# Designing a minibinder for a DUF2059 protein

Methionine, with its flexible, nonpolar side chain, is the signature residue of this site on the DUF2059 domain-containing protein of Neisseria chenwenguii. The binder meets it with two helices. Every structure and outcome here is predicted by computer, and none is measured.

Target sequence, possibly one domain of the protein: MCAAIPGAWAAPASKVSVERLFEVQGFDKLMDDTNKKMPETMMDLPAIQSKLAGVPADKQTAVRKVVTRYLTESLQSMTDKKGRKELRDLSIAATQKVYTQEEVDALTKFYESPTGRSIMAKMPQYLDAIMQPMMAMMQKNMQAFRQQKEPAMNREINRIICGKDVCPNKK

Starting binder, 83 residues: SSWSRIVFALPLAGFVASFSRFAAPEAFDLAEALLERVDEDDDLDDEEKEERRERIRERARELADRYLEIASQAQQGINELAS

Predicted complex (target, then binder):
């Protein structure tokens, strides 16, 4: 018949429809399961493994356990009961800003289908497989960039604040 | 010590990256869902269908790129603080 009218297709998704999508996806469980695995995934990063290798060999297992425990507690402190509710509310609002009503409805229908259910069931495996290599690659690239640019940035900021390359005041 | 930056900065970067990487595969699932709806729309002729398909593919690329950029920016900021 006629082409879709842009305004009708661009209508923002309702909060209720996004909540339905999250239920169909099992969003909360997926995020909880991923977050449980995150500390061990981080401990396997090359930079972390290199730092751990500098610990005396007979103490490495104990140090790894302590660091893993504090990583876990740090992550949990960011997502306590109140923080989990706030994160979910932020995620819903962000979804409403990014996706139209038609897009949310299409995703919900897709994830209710057998193919969509199979994809969602495999999402934890995909996230496990990509998380550590992606973070390692980004950390390596940023480390090189920082070494190249941080001194110049600090000089430029210091010249604005105090007129000198190094500001003598701060602790 | 140097372990403090790992413990307190790295979890935030991992959390944001995980969120953004979860959303990027969803953009391609959206494209598949919308392409199916176009294929089944009897009110569109073949030229209109192909024009709509190209817009859907472009939107999926745009959404995926946006989520990857957010993850990259979050990782960059946290790495600067953690080191």

Each variant is compared with the parent sequence, the best design up to that point.

## D43I, R52M and E80D

What follows from D43I in the binder's loop, with R52M and E80D in helix 2?

The variant underperforms in silico and cannot be placed reliably on the target. D43 and R52 have no lasting contacts to lose, and E80 only grazes target R146, so contacts do not explain the result.

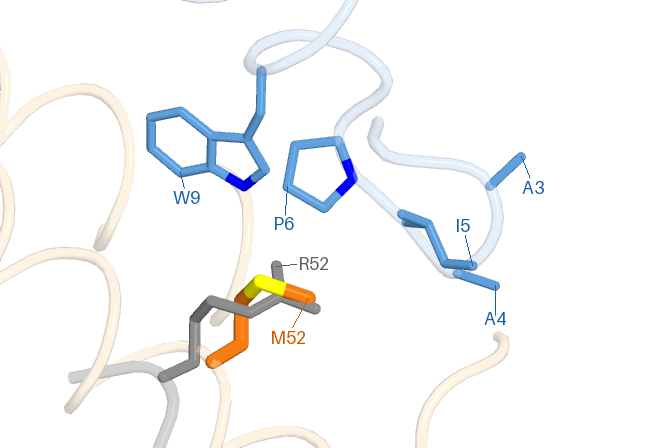
R52M near target A3, I5, P6 and W9, with the old side chain gray, the new orange and target residues blue. Dashes in these pictures mark polar contacts in a single prediction; some don't hold up in repeat predictions, and the text doesn't count them.

## Q75F

How does an aromatic ring fare at position 75 in helix 2?

Q75F is predicted to bind more tightly and joins the parent sequence. Glutamine rests against target M138, while phenylalanine also reaches M131, M134 and M135. Methionines mold well around aromatic rings, which probably explains the gain. Binder R21 trades its contact with target M134 for a hydrogen bond to Y126.

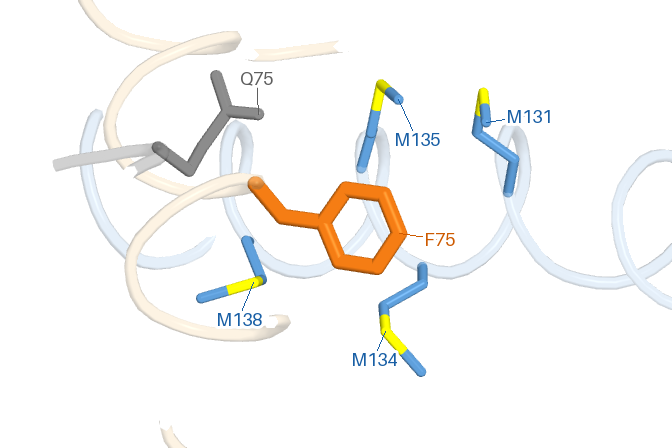
Q75F beside target M131, M134, M135 and M138.

## D29H

What does histidine do in place of aspartate in helix 1?

D29H is predicted to be harmless but no improvement, so it is not kept. Both side chains lie against target F110 and Y111 and hydrogen-bond to Y111. Histidine adds target I119, but binder P25 loses touch with target Y126.

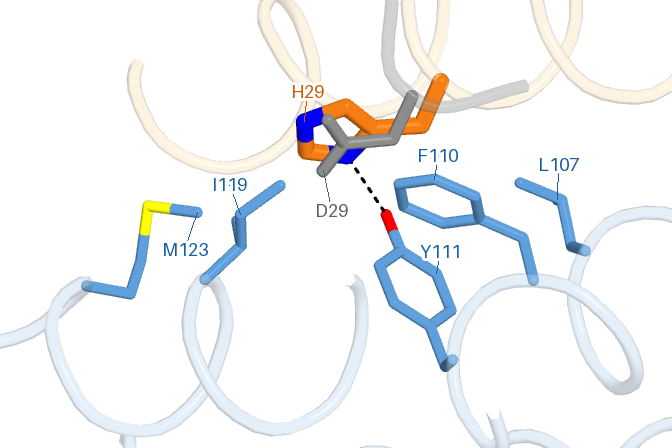
D29H with target F110, Y111 and I119.

## S18R

What happens when helix 1's small S18 becomes arginine?

The model sees little difference, and the parent sequence stands. Serine only brushes the target. Arginine lies along target T34, L127 and M131, hydrogen-bonds to T34 and forms a salt bridge with D128. Extra contacts alone do not guarantee a better design.

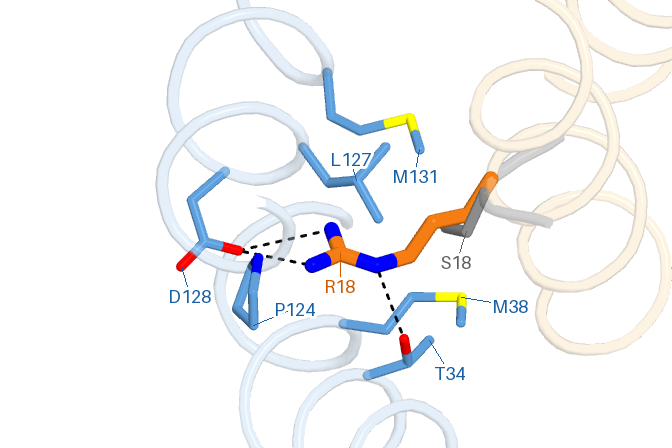
S18R among target T34, L127, D128 and M131.

## F8L, E26Y and F75A

How do F8L and E26Y in helix 1 combine with F75A in helix 2?

This variant is far less likely to bind, by the model, which finds no dependable placement for it. The swaps remove the ring among the methionines and the glutamate that hydrogen-bonds to target Q25 and Y99. Either loss could matter; F8, which just skims target S74, is a weaker suspect.

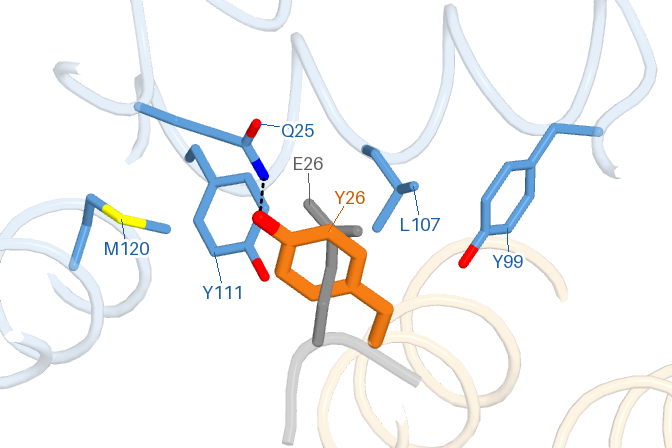
E26Y near target Q25, Y99 and L107.

## L12V

What comes of shortening L12 in helix 1 to valine?

Predicted binding is essentially unchanged, and leucine stays. Both residues touch target M78, so a shorter nonpolar side chain apparently suffices.

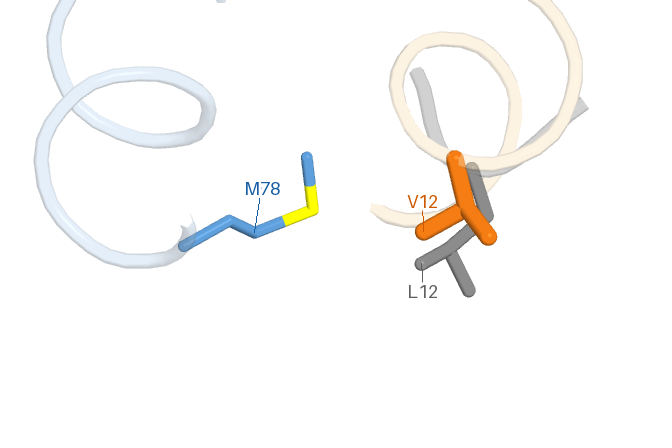
L12V beside target M78.

## R21L, P25A and D29H

What is the effect of R21L, P25A and D29H together in helix 1?

The trio outperforms in silico by a wide margin and is carried forward. L21 gives up arginine's hydrogen bond to target Y126 and settles against L127. A25 scarcely reaches target M123, whereas proline lies against M123 and Y126. H29 again adds target I119.

Since D29H alone is neutral, the gain probably involves the other swaps. Leucine suits nonpolar surroundings, and replacing proline may steady the helix, but neither is tested alone.

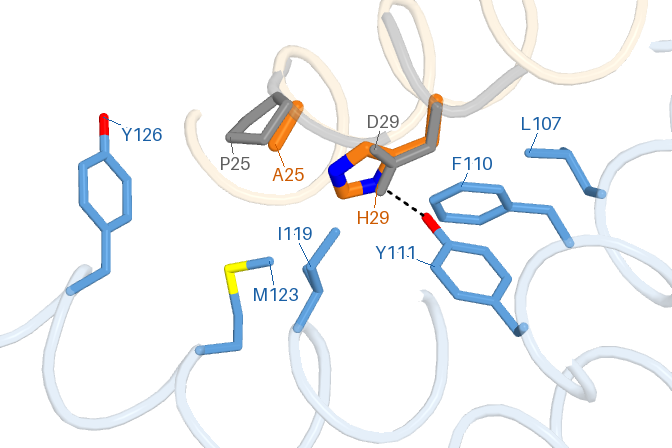
D29H and P25A with target F110, Y111, I119, M123 and Y126.

## F8T, F15L and S18R

Where do F8T, F15L and S18R, all in helix 1, lead?

Together they are predicted to be helpful, giving a new parent sequence. T8, like phenylalanine, hardly meets target S74. Position 15 moves from target M31, M78, T79 and L87 to M38 and L75. R18 again bonds with target T34 and D128, and binder L10 gains target I48 and L71.

The smaller leucine may let the helix seat differently, though no single swap can be credited.

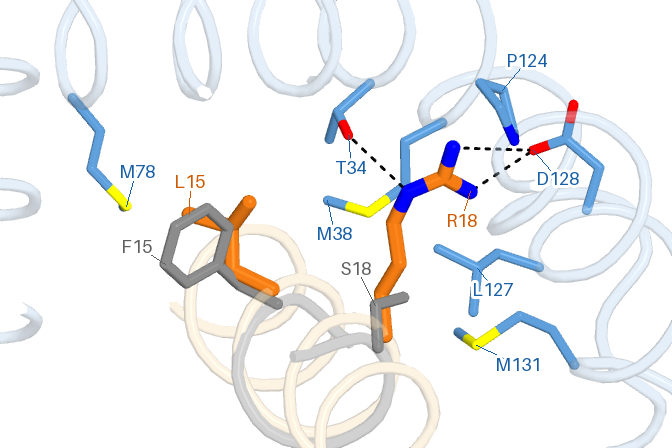
F15L and S18R near target T34, M38, M78 and D128.

## W3D, F22V and S72D

What results from W3D and F22V in helix 1, plus S72D in helix 2?

The variant is predicted to bind more weakly. W3 nestles against target K51, L52, V63 and V67, where aspartate finds no hold. V22 keeps target L127 but loses M120 and M123. Position 72 remains marginal to target M138. Lost nonpolar packing is the likely cost.

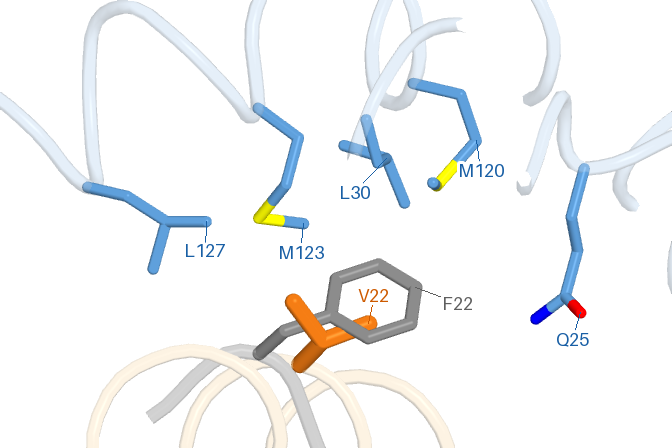
F22V with target M120, M123 and L127.

## A33L, L34T and Q76I

How does the binder respond to A33L and L34T in helix 1 and Q76I in helix 2?

The combination is predicted to be harmful. L33 shifts from target A106 to F110, and T34 loses leucine's contacts with target E102 and A106. Position 76 touches target M138 either way. The short, polar threonine may leave a gap, although L33 could also be responsible.

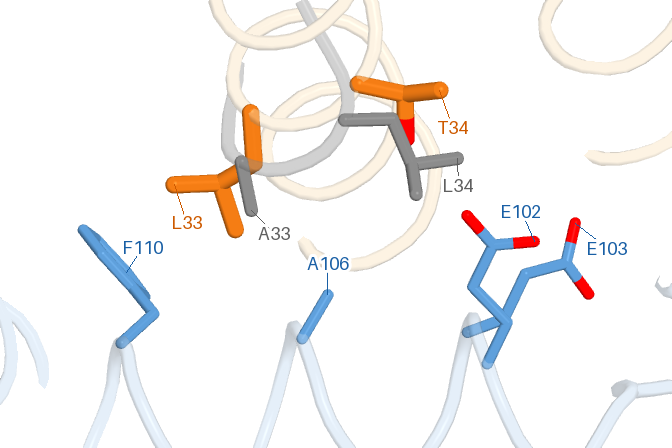
A33L and L34T near target E102, A106 and F110.

## G14V, L21W and L30W

What do the larger side chains of G14V, L21W and L30W bring to helix 1?

The variant underperforms badly in silico. V14 presses on target M38 and M42, where glycine makes little contact. W21 keeps target M134 and adds Y126, L127 and I130, while W30 meets the same partners as leucine. Binder L15, A17 and I78 all lose contacts, suggesting that the added bulk displaces them.

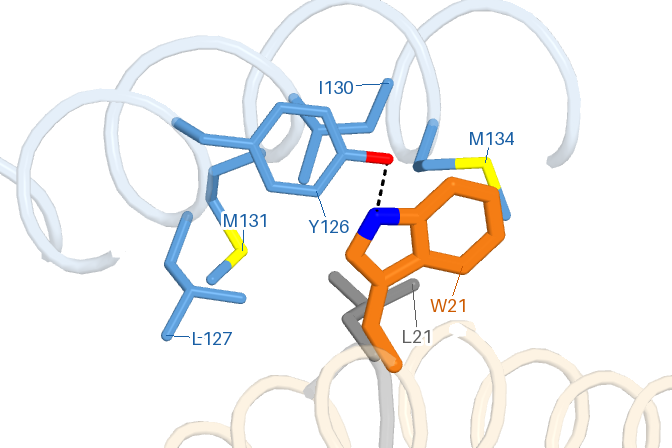
L21W with target Y126, L127, I130 and M134.

## L15K, L34F and E40K

How do L15K, L34F and E40K play out in helix 1?

By the model, binding becomes less likely. K15 hydrogen-bonds to the backbone of target M31 and touches L75 and M78, but loses M38. F34 adds target E103, and position 40 stays clear of the target. Burying a charge among nonpolar residues is a plausible penalty.

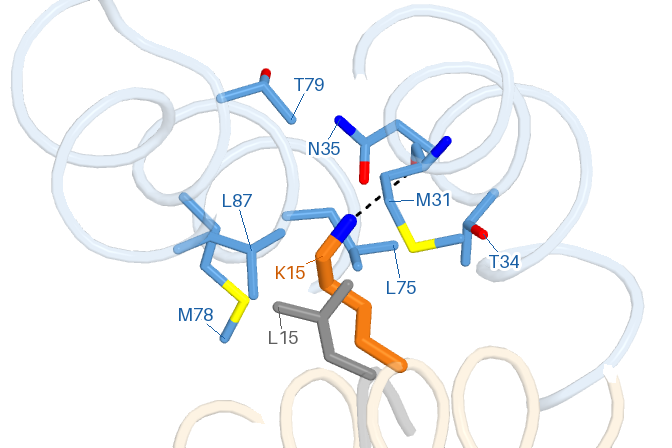
L15K among target M31, L75 and M78.

## H29I

What changes with isoleucine at position 29 in helix 1?

H29I performs about equally in silico, and histidine is retained. Isoleucine keeps target F110 but loses I119 and Y111, which instead hydrogen-bonds to binder E26. That handover may explain the tolerance.

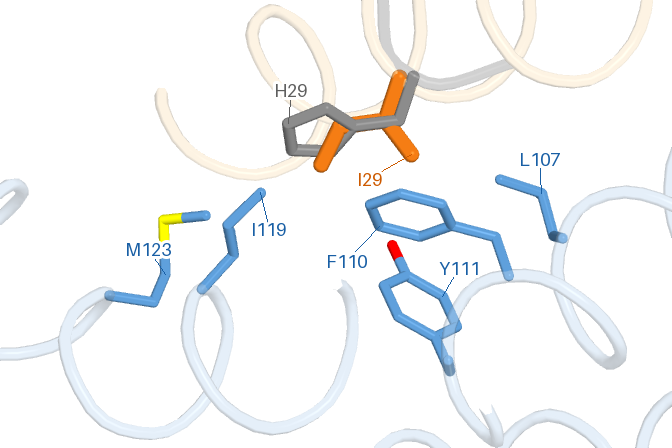
H29I with target F110, Y111 and I119.

## P11G, L15F and F22L

What is the outcome of P11G, L15F and F22L in helix 1?

Much weaker binding is predicted. Glycine largely gives up proline's packing against target L71 and L75. F15 leaves target M38 and L75 for M31, T34, T79 and L87, and L22 retains only target M123. Binder S2, I6 and V7 also lose interactions, so the start of the helix may be unseated.

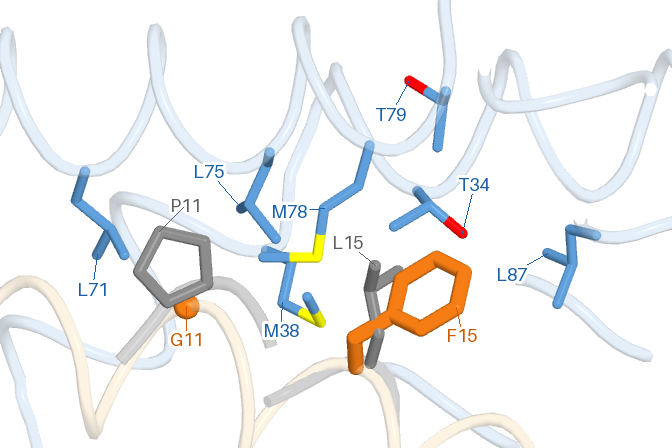
L15F and P11G near target T34, M38, L71, L75 and T79.

## L30M, L34G and R59E

What follows from L30M and L34G in helix 1, with R59E in helix 2?

These swaps are predicted to be very harmful. M30 preserves leucine's contacts, but G34 loses target E102 and A106. E59 forfeits arginine's salt bridge with target E103 and its hydrogen bond to the V98 backbone. Charge repulsion and a helix loosened by glycine may both contribute.

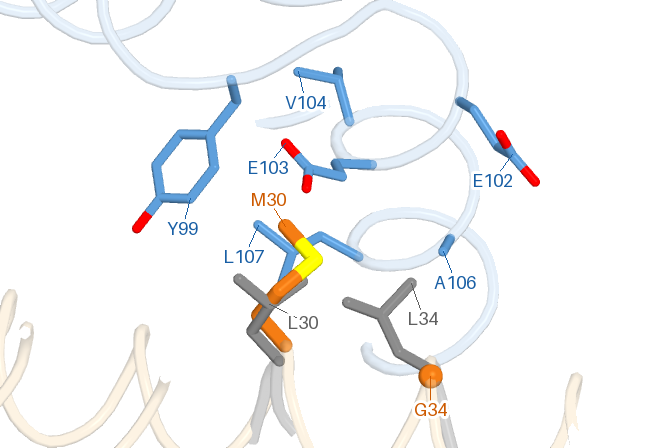
L30M and L34G near target Y99, E102, E103, A106 and L107.

## The resulting design

The best design carries F8T, F15L, S18R, R21L, P25A, D29H and Q75F. It far outperforms the start in silico, with a confidently predicted interface.

Final sequence: SSWSRIVTALPLAGLVARFSLFAAAEAFHLAEALLERVDEDDDLDDEEKEERRERIRERARELADRYLEIASQAFQGINELAS

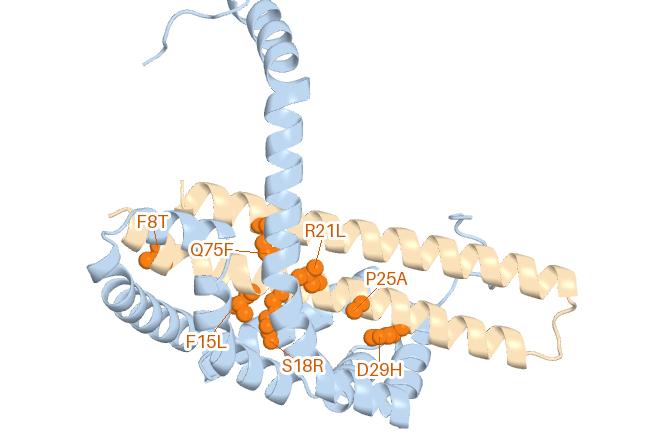
The final complex, target pale blue and binder pale orange, with side chains changed from the start as orange spheres.

## What this target wants

The predictions favor an aromatic ring at binder position 75, among target M131, M134, M135 and M138. This is the only gain traced to a single swap.

Grouped swaps suggest keeping large aromatics at binder positions 3 and 22, proline at 11, and leucine at 15, 21, 30 and 34. Polar support in the model comes from binder R59 with target E103, E26 with target Q25, and R18 with target D128, although R18 alone brings no gain. Binder positions 12 and 29 tolerate the alternatives tried.

The predictions discourage stripping away the aromatic side chains at 3, 22 and 75, enlarging 14, 21 and 30 together, burying a charge at 15, or placing an acid opposite target E103.